# Reshaping a Minibinder for an AMP-Binding Enzyme Domain

A proline sits in a highly charged loop of the target, an AMP-binding enzyme C-terminal domain-containing protein from Pentapetalae. That loop, nearby strands and the C-terminal helix form the site for an 84-residue minibinder. All structures and outcomes here come from computed predictions, not measured affinities.

Target sequence: MGLDLPLEEEEQDRSKARQGVKTDVVNPETGESVKRDGVSLGEVVLRGGCVTVGYFKDKESTRRCISDNGWFYTGDIAVMHVDGYVEIKDRSKDVIISGGENICSAEVESVLYSNTAVNEAAVVARPDKFWGETPCAFVSLKRDQGLTEKPTEKEIIEYCRARLPRYMVPRKVVFSEELPKTSTGKIQKYLLREIAKSMS

Starting binder: QKLNLEYVLIALKRIFGLNESQLEEVAKKLESGKITFDELLKLIQKYAPNINEKTIKSVLKIIFTVHMPKYKKFIKAAKKKKSQ

Structure prediction before any mutation:
């Protein structure tokens, strides 16, 4: 049993639907279901008697059961339609595919965080006509009011160029005083991805 | 330049769950060139009351940072055509 969802929750009277996997789309900050309006974004969550680690290819060789009293957050971003259909809108993984190369956003973020001027950083895919996707960095800078010199976009890009393979270097850096975060302090990268799409 | 505003409106719709009427109002106000950040913030808060104000504010600030230069060019071009 993988994390792959059953096709329909209503299709068969299993009478023992204890083995079925339920799907919902929730606001990840509150855990509440999003409106079924086809536009409100949320995170896909799973619940069921046997939710395995099917995200890994070896799920058939390893079986695990997760309690059906908890929701597993997949990281996939979706909307819920009025009829209950879940439409996936964005991938959960922070892999950027640029010119056929896979870029792990966390690796680029790690380099950004090594810069002492950087307070917070998030790297997302930005659509690009030539490369498919390129890295786009959203950066907040530390509030060191004693310094008169803050790094420019070009300086941040050059900082990355000195420390990363060229294909990983952000082609765009956007500064903001504060990045959008959950109540627990996690940067809401899916919002930043939507903004990056608007920059195409 | 008009493609840029269209993409901004799509992002606003998807992020804040705006219906078509709400999006049209936002679009008209942006095209007028007269809306302030605070006015846009209040408008979005009105249409998306379930979204944390701090989140709305940070998203809008980033959108303005990214798009403001092209938006100013768009508005300047529109005023030039009207005055001709």
């Amino acid at each position: 049993m993988g994390l792959d969802l059953p096709l329909e929750e209503e299709e068969q009277d299993r009478s023992k639907a204890r083995q079925g996997v339920k799907t919902d789309v929730v606001n990840p900050e509150t855990g509440e279901s999003v409106k079924r309006d086809g536009v409100s974004l949320g995170e896909v969550v799973l619940r069921g008697g046997c939710v395995t680690v099917g995200y890994f290819k070896d799920k058939e060789s390893t079986r695990r059961c997760i309690s059906d009293n908890g929701w597993f957050y997949t990281g996939d971003i979706a909307v819920m339609h009025v009829d209950g259909y879940v439409e996936i809108k964005d991938r959960s993984k922070d892999v950027i595919i640029s010119g056929g190369e896979n870029i792990c956003s966390a690796e680029v973020e790690s380099v950004l965080y090594s810069n002492t001027a950087v307070n917070e950083a998030a790297v997302v895919a930005r659509p690009d006509k030539f490369w498919g996707e390129t890295p786009c960095a959203f950066v907040s800078l530390k509030r060191d009011q004693g310094l008169t010199e803050k790094p420019t976009e070009k300086e941040i890009i050059e900082y990355c160029r000195a420390r990363l393979p060229r294909y990983m270097v952000p082609r765009k850096v956007v500064f903001s005083e504060e990045l959008p975060k959950t109540s627990t302090g996690k940067i809401q990268k899916y919002l930043l991805r939507e903004i990056a799409k608007s920059m195409s | 330049q008009k493609l840029n505003l269209e993409y901004v409106l799509i992002a606003l719709k998807r992020i804040f769950g705006l219906n078509e009427s709400q999006l049209e109002e936002v679009a008209k106000k942006l095209e007028s060139g007269k809306i302030t950040f605070d006015e846009l913030l209040k408008l979005i808060q009105k249409y998306a009351p379930n979204i944390n104000e701090k989140t709305i504010k940070s998203v809008l600030k980033i959108i303005f940072t990214v798009h403001m230069p092209k938006y100013k060019k768009f508005i300047k071009a529109a005023k030039k055509k009207k005055s001709q």

Initially, the binder's helix 4 lays Ser58 and Val59 against that proline, target Pro180. Further along, Ile62, Ile63 and Val66 cover target Phe138, Val174, Ile195 and Met199, and His67 hydrogen-bonds to target Ser198. From helix 1, binder Arg14 forms a salt bridge with target Glu194.

Each candidate is built from the incumbent, the best design so far, and compared with it. Replacements are always in the binder.

## 1. Positions 14 and 67

Carrying arginine 14 to lysine and histidine 67 to leucine, this candidate is predicted to bind far less well than the incumbent. Lys14 still touches target Glu194 but forms no salt bridge, while Leu67 reaches target Met199 and gives up the hydrogen bond to Ser198. Either polar loss could explain the result.

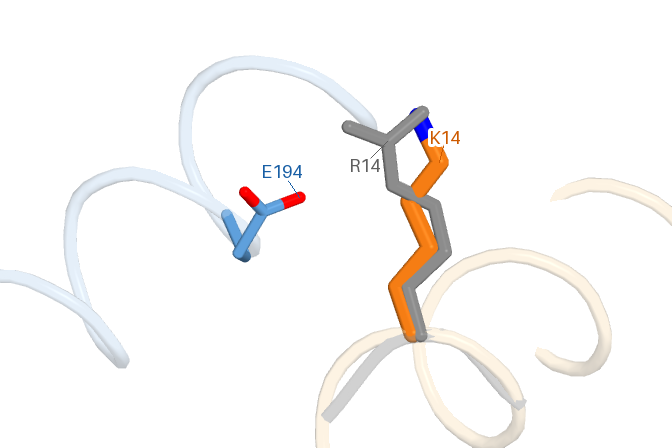
Arginine 14 to lysine beside target Glu194, with the old binder overlaid on the new pose, the old side chain gray, the new orange and the target blue. These views use one predicted model apiece and draw its polar contacts as dashes; a bond that most other predictions lack is treated as absent in the text.

## 2. Positions 7, 50, 58 and 62

With tyrosine 7 to phenylalanine, asparagine 50 to serine, serine 58 to glycine and isoleucine 62 to leucine, the modelled hold on the target is much weaker. Phe7 adds target Ser200 and Leu62 adds target Pro180, but binder positions 58 and 59 both lose that proline. Flexible glycine may also destabilize helix 4.

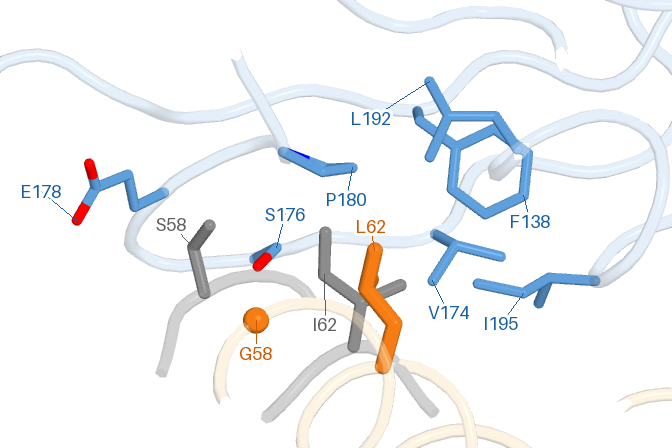
Isoleucine 62 to leucine and serine 58 to glycine, near target Phe138, Pro180 and Ile195.

## 3. Positions 17 and 66

Together, glycine 17 to leucine and valine 66 to leucine are predicted to be detrimental to binding. Leu17 reaches from a loop to target Leu41, and Leu66 keeps target Val174 and Met199. These contacts do not explain the decline.

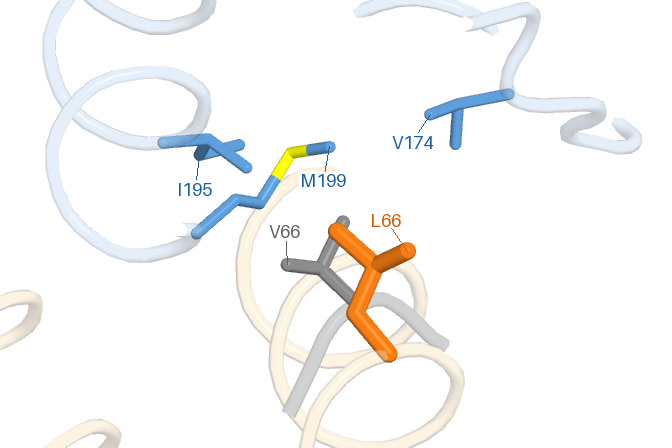
Valine 66 to leucine, near target Val174, Ile195 and Met199.

## 4. Positions 11, 13, 63 and 65

Introducing alanine 11 to tryptophan, lysine 13 to arginine, isoleucine 63 to valine and threonine 65 to asparagine produces a large loss in computed binding. The candidate cannot be placed reliably, so its contacts are unknown. The incumbent's Ala11 lies close to target Glu194 and Ser198, where tryptophan may not fit.

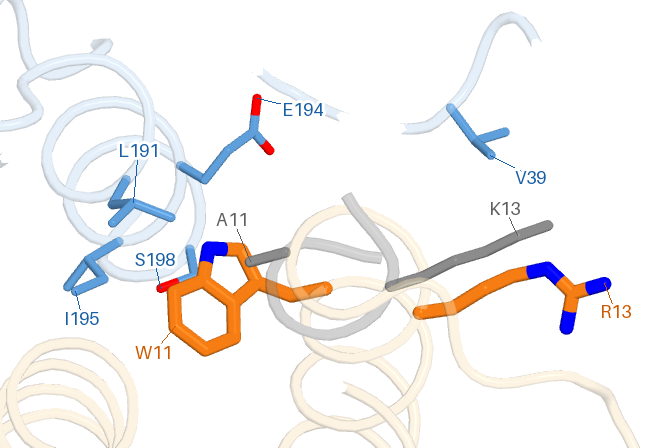
Alanine 11 to tryptophan and lysine 13 to arginine, with target Glu194, Ile195 and Ser198.

## 5. Positions 52 and 83

Following asparagine 52 to serine and serine 83 to asparagine, the complex is predicted to be more stable. Neither loop position contacts the target consistently, before or after, so the gain has no evident structural explanation. This candidate becomes the incumbent.

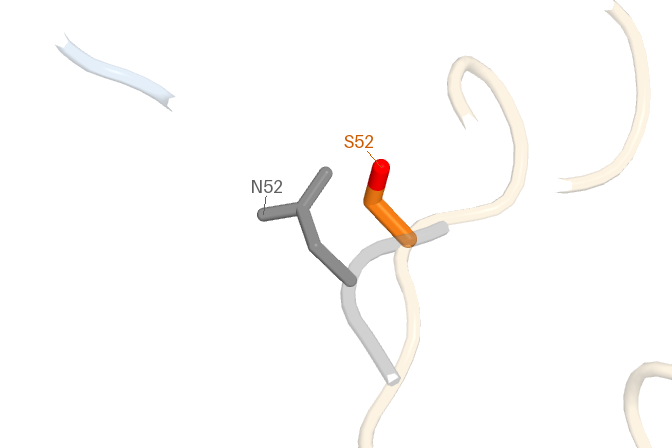
Asparagine 52 to serine, with the old binder overlaid on the new pose and no target residue close enough to draw.

## 6. Positions 11, 58, 59 and 61

After alanine 11 to leucine, serine 58 to glutamine, valine 59 to threonine and lysine 61 to alanine, the expected affinity is lower. Leu11 gains packing against the target helix, and Gln58 hydrogen-bonds to target Glu178 and the Lys181 backbone. Thr59, however, only grazes target Pro180 and Leu191, where valine sits snugly. Weakening this nonpolar contact may outweigh the additions.

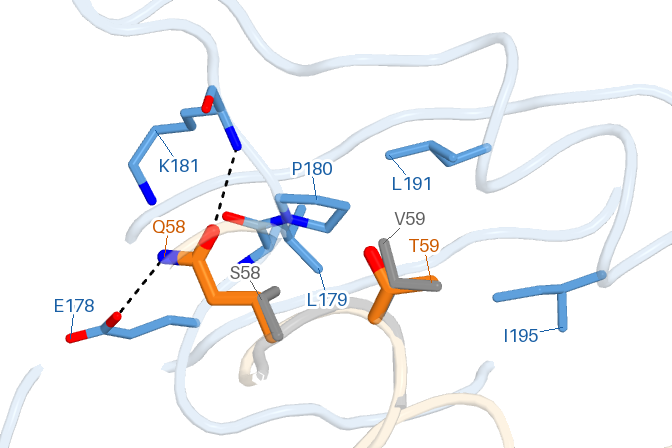
Serine 58 to glutamine and valine 59 to threonine, near target Glu178, Pro180, Lys181 and Leu191.

## 7. Positions 7, 11, 50 and 58

Carrying tyrosine 7 to aspartate, alanine 11 to glutamate, asparagine 50 to glutamate and serine 58 to glycine, this candidate falls far below the incumbent in predicted binding. No dependable pose emerges. New negative charges on helix 1 might repel target Glu194, and glycine removes a side chain that rests on target Pro180.

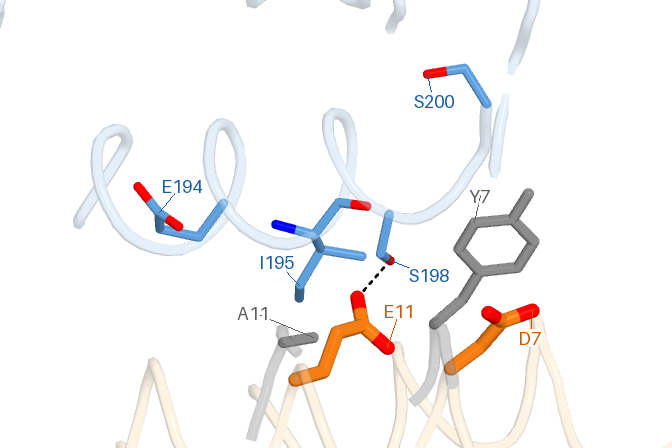
Alanine 11 to glutamate and tyrosine 7 to aspartate, with target Glu194, Ser198 and Ser200.

## 8. Positions 58 and 66

With serine 58 to threonine and valine 66 to isoleucine, the modelled hold is essentially unchanged. Thr58 trades a hydrogen bond to the target's Glu178 backbone for packing along Glu178, Leu179 and Pro180. Ile66 keeps target Val174 and Met199. The conservative pair appears tolerated, but the incumbent stays.

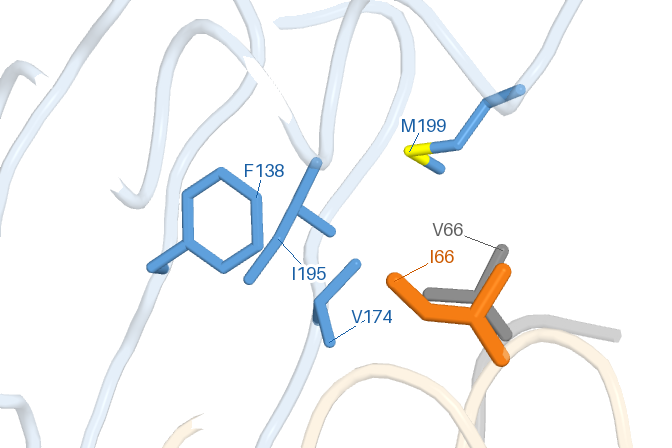
Valine 66 to isoleucine, near target Phe138, Val174, Ile195 and Met199.

## 9. Positions 7, 11, 59 and 67

Applied together, tyrosine 7 to arginine, alanine 11 to leucine, valine 59 to alanine and histidine 67 to valine are predicted to be highly detrimental. Arg7 hydrogen-bonds to the target's Ser198 backbone, and Leu11 adds packing. Yet Ala59 no longer covers target Pro180 and Leu191, and Val67 loses the hydrogen bond to target Ser198. Those two losses plausibly dominate.

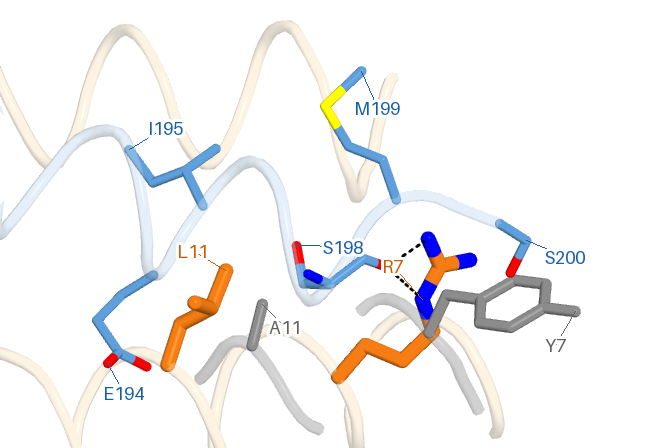
Alanine 11 to leucine and tyrosine 7 to arginine, near target Glu194, Ile195 and Ser198.

## 10. Positions 10 and 50

Introducing isoleucine 10 to leucine and asparagine 50 to glycine produces a loss in computed binding. Neither position, one in helix 1 and one in a loop, has a lasting target contact in either design, leaving the result unexplained.

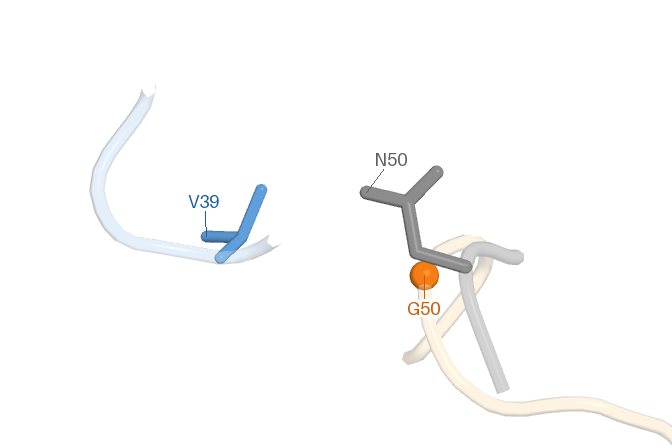
Asparagine 50 to glycine, with target Val39.

## 11. Positions 54 and 58

Following lysine 54 to histidine and serine 58 to asparagine, the modelled complex is much less stable. His54 gains a hydrogen bond to target Glu178. Asn58 touches the same glutamate but loses serine's bond to its backbone and the contact with target Pro180. Since threonine forfeits that bond without evident cost in candidate 8, the proline contact may matter more.

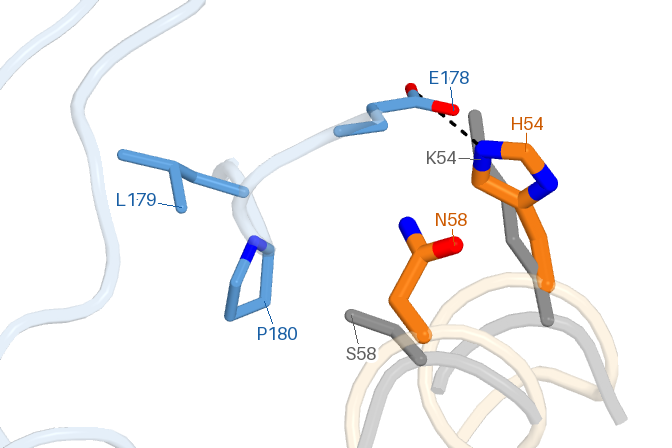
Serine 58 to asparagine and lysine 54 to histidine, near target Glu178, Leu179 and Pro180.

## 12. Positions 15 and 82

After isoleucine 15 to valine and lysine 82 to serine, the expected affinity is about the same. The shorter Val15 in helix 1 keeps target Glu194 but releases Leu191, and position 82 stays clear of the interface. New contacts elsewhere, including binder His67 with target Met199, may compensate. The incumbent stays.

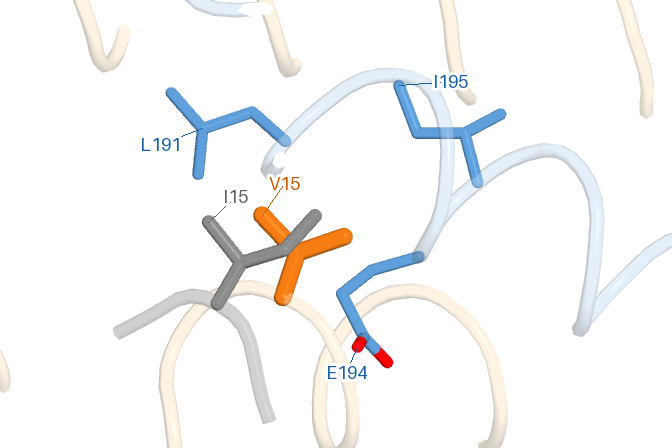
Isoleucine 15 to valine, near target Leu191, Glu194 and Ile195.

## 13. Positions 15 and 51

Carrying isoleucine 15 to valine and isoleucine 51 to phenylalanine, this candidate outperforms the incumbent in predicted binding. Val15 again releases target Leu191, but Phe51 now reaches that nonpolar side chain from a loop position that previously had no steady partner. Comparison with candidate 12 points to the aromatic ring as the likelier source of the gain. Both replacements carry forward.

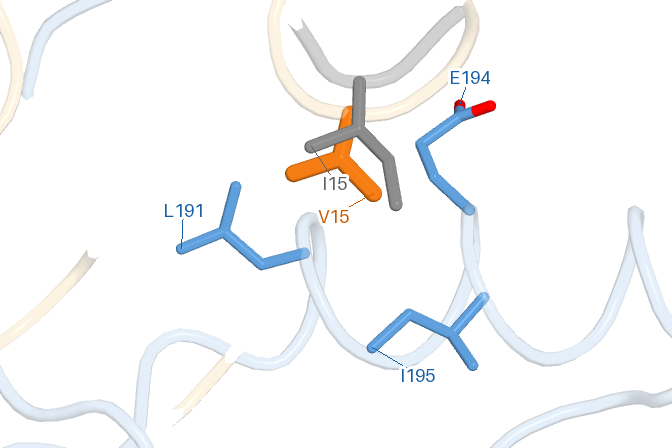
Isoleucine 15 to valine in this candidate, with target Leu191, Glu194 and Ile195.

## 14. Positions 14 and 54

With arginine 14 to aspartate and lysine 54 to isoleucine, the modelled hold is weaker. Asp14 puts negative charge beside target Glu194 in place of a salt bridge, and arginine's packing against target Lys197 and Ser198 disappears. Position 54 loses only a marginal contact with target Glu178, so the charge reversal is the more probable cause.

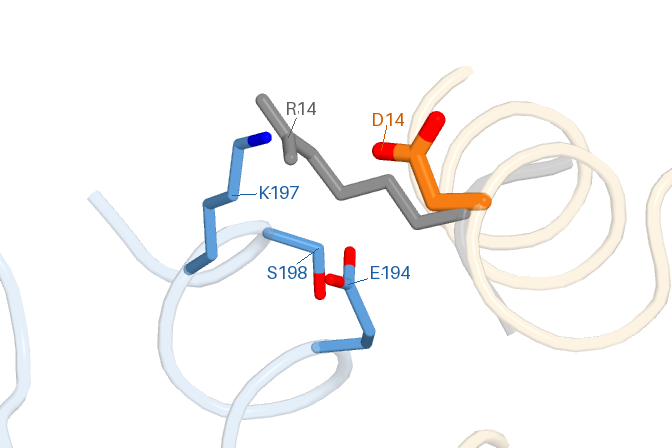
Arginine 14 to aspartate, near target Glu194, Lys197 and Ser198.

## 15. Positions 11, 52, 55 and 67

Together, alanine 11 to isoleucine, serine 52 to tyrosine, threonine 55 to methionine and histidine 67 to tryptophan are predicted to harm binding severely. Tyr52 and Met55 find new partners, including target Leu41, but the binder shifts. Hydrogen bonds to target Glu29 and Ser198 vanish, binder Val59 leaves target Pro180, and binder Ile62 leaves target Phe138. The added bulk seems to unseat helix 4.

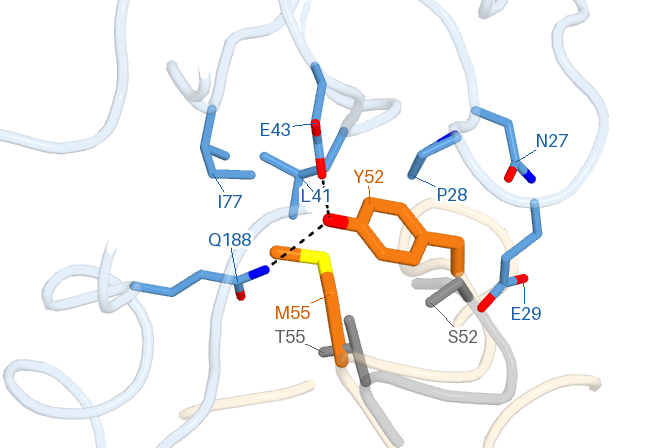
Serine 52 to tyrosine and threonine 55 to methionine near target Glu29, Leu41 and Gln188, with the old binder overlaid on the new pose.

## 16. Positions 54, 58, 59 and 75

Introducing lysine 54 to arginine, serine 58 to threonine, valine 59 to leucine and isoleucine 75 to arginine produces a gain in computed binding. Arg54 turns a marginal contact with target Glu178 into a salt bridge, despite approaching the target's positive Lys181. Thr58 adds target Leu179, Leu59 keeps target Pro180 and Leu191, and Arg75 has no steady partner. A better fit along the target loop is plausible, though no replacement is isolated. All four carry forward.

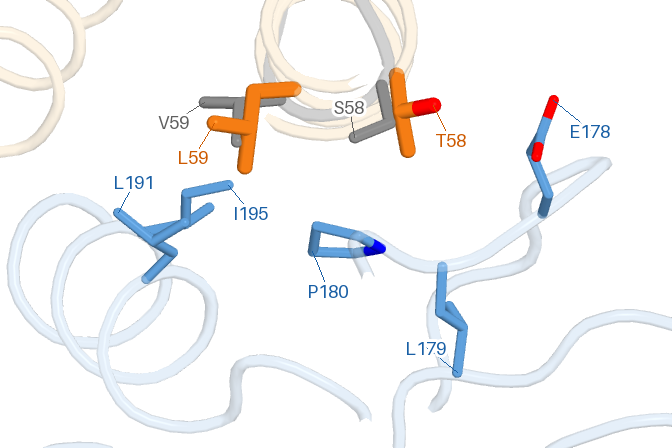
Serine 58 to threonine and valine 59 to leucine, near target Glu178, Leu179, Pro180 and Leu191.

## 17. Positions 14, 15, 52 and 63

Following arginine 14 to histidine, valine 15 to leucine, serine 52 to lysine and isoleucine 63 to tryptophan, the modelled complex is far less stable. Lys52 gains a salt bridge to target Glu29, and Leu15 changes little. However, His14 replaces the salt bridge to target Glu194 with hydrogen bonding, and Trp63 rests on target Ser198 instead of the nonpolar Ile195. Either exchange could be costly.

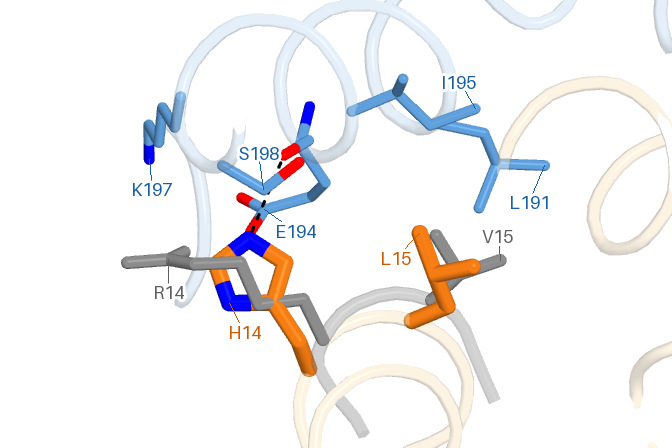
Arginine 14 to histidine and valine 15 to leucine, near target Leu191, Glu194 and Lys197.

## 18. Positions 11 and 59

After alanine 11 to phenylalanine and leucine 59 to glutamine, the expected affinity is much lower. The pose is too uncertain to assign contacts. Phenylalanine may crowd the target helix, and a polar amide probably suits target Pro180 and Leu191 poorly.

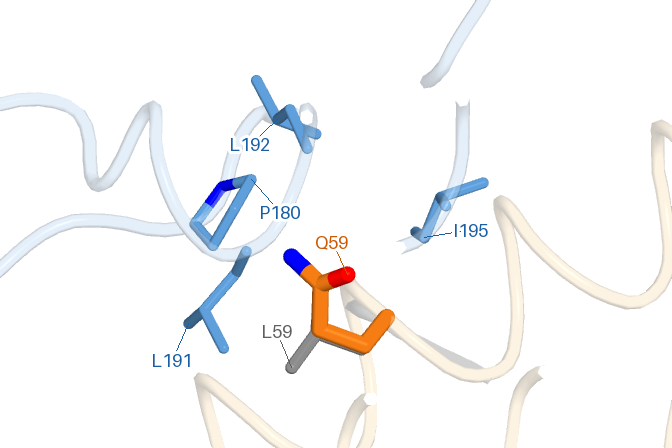
Leucine 59 to glutamine, overlaid on the earlier design's pose, with target Pro180, Leu191, Leu192 and Ile195.

## The resulting design

Candidate 16 is the best overall, with predicted binding far better than the starting design's and a confidently modelled interface. It carries Val15, Phe51, Ser52, Arg54, Thr58, Leu59, Arg75 and Asn83 as replacements.

Final binder: QKLNLEYVLIALKRVFGLNESQLEEVAKKLESGKITFDELLKLIQKYAPNFSERTIKTLLKIIFTVHMPKYKKFRKAAKKKKNQ

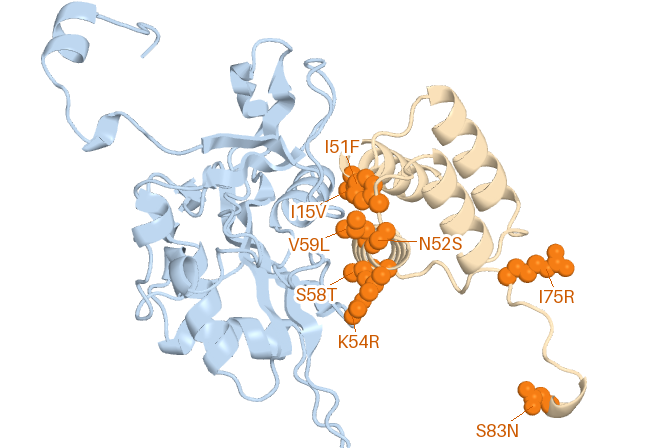
The whole final complex, with the target pale blue, the binder pale orange and the side chains that differ from the start as orange spheres.

## What this target wants

The predictions favor a nonpolar face on binder helix 4. Valine or leucine at 59 covers target Pro180 and Leu191, isoleucines at 62 and 63 meet target Ile195, and valine or isoleucine at 66 meets target Val174 and Met199. Serine or threonine at 58 also rests on the proline, while phenylalanine at loop position 51 adds cover for target Leu191.

Around this core, they favor matched polar partners: binder Arg14 for target Glu194, Arg54 for target Glu178, and His67 for target Ser198. In the final model, binder Lys61 also pairs with target Glu177, and binder Ser52 and Thr55 hydrogen-bond to target Glu29.

They disfavor candidates that enlarge binder Ala11, make position 59 smaller or polar, put glycine or an amide at 58, replace Arg14 or His67, or load the interface with several bulky residues. Because these replacements always come in combination, each warning is an inference. Across the candidates, extra contacts at the edge do not appear to repay a weakened fit around target Pro180 and Ile195.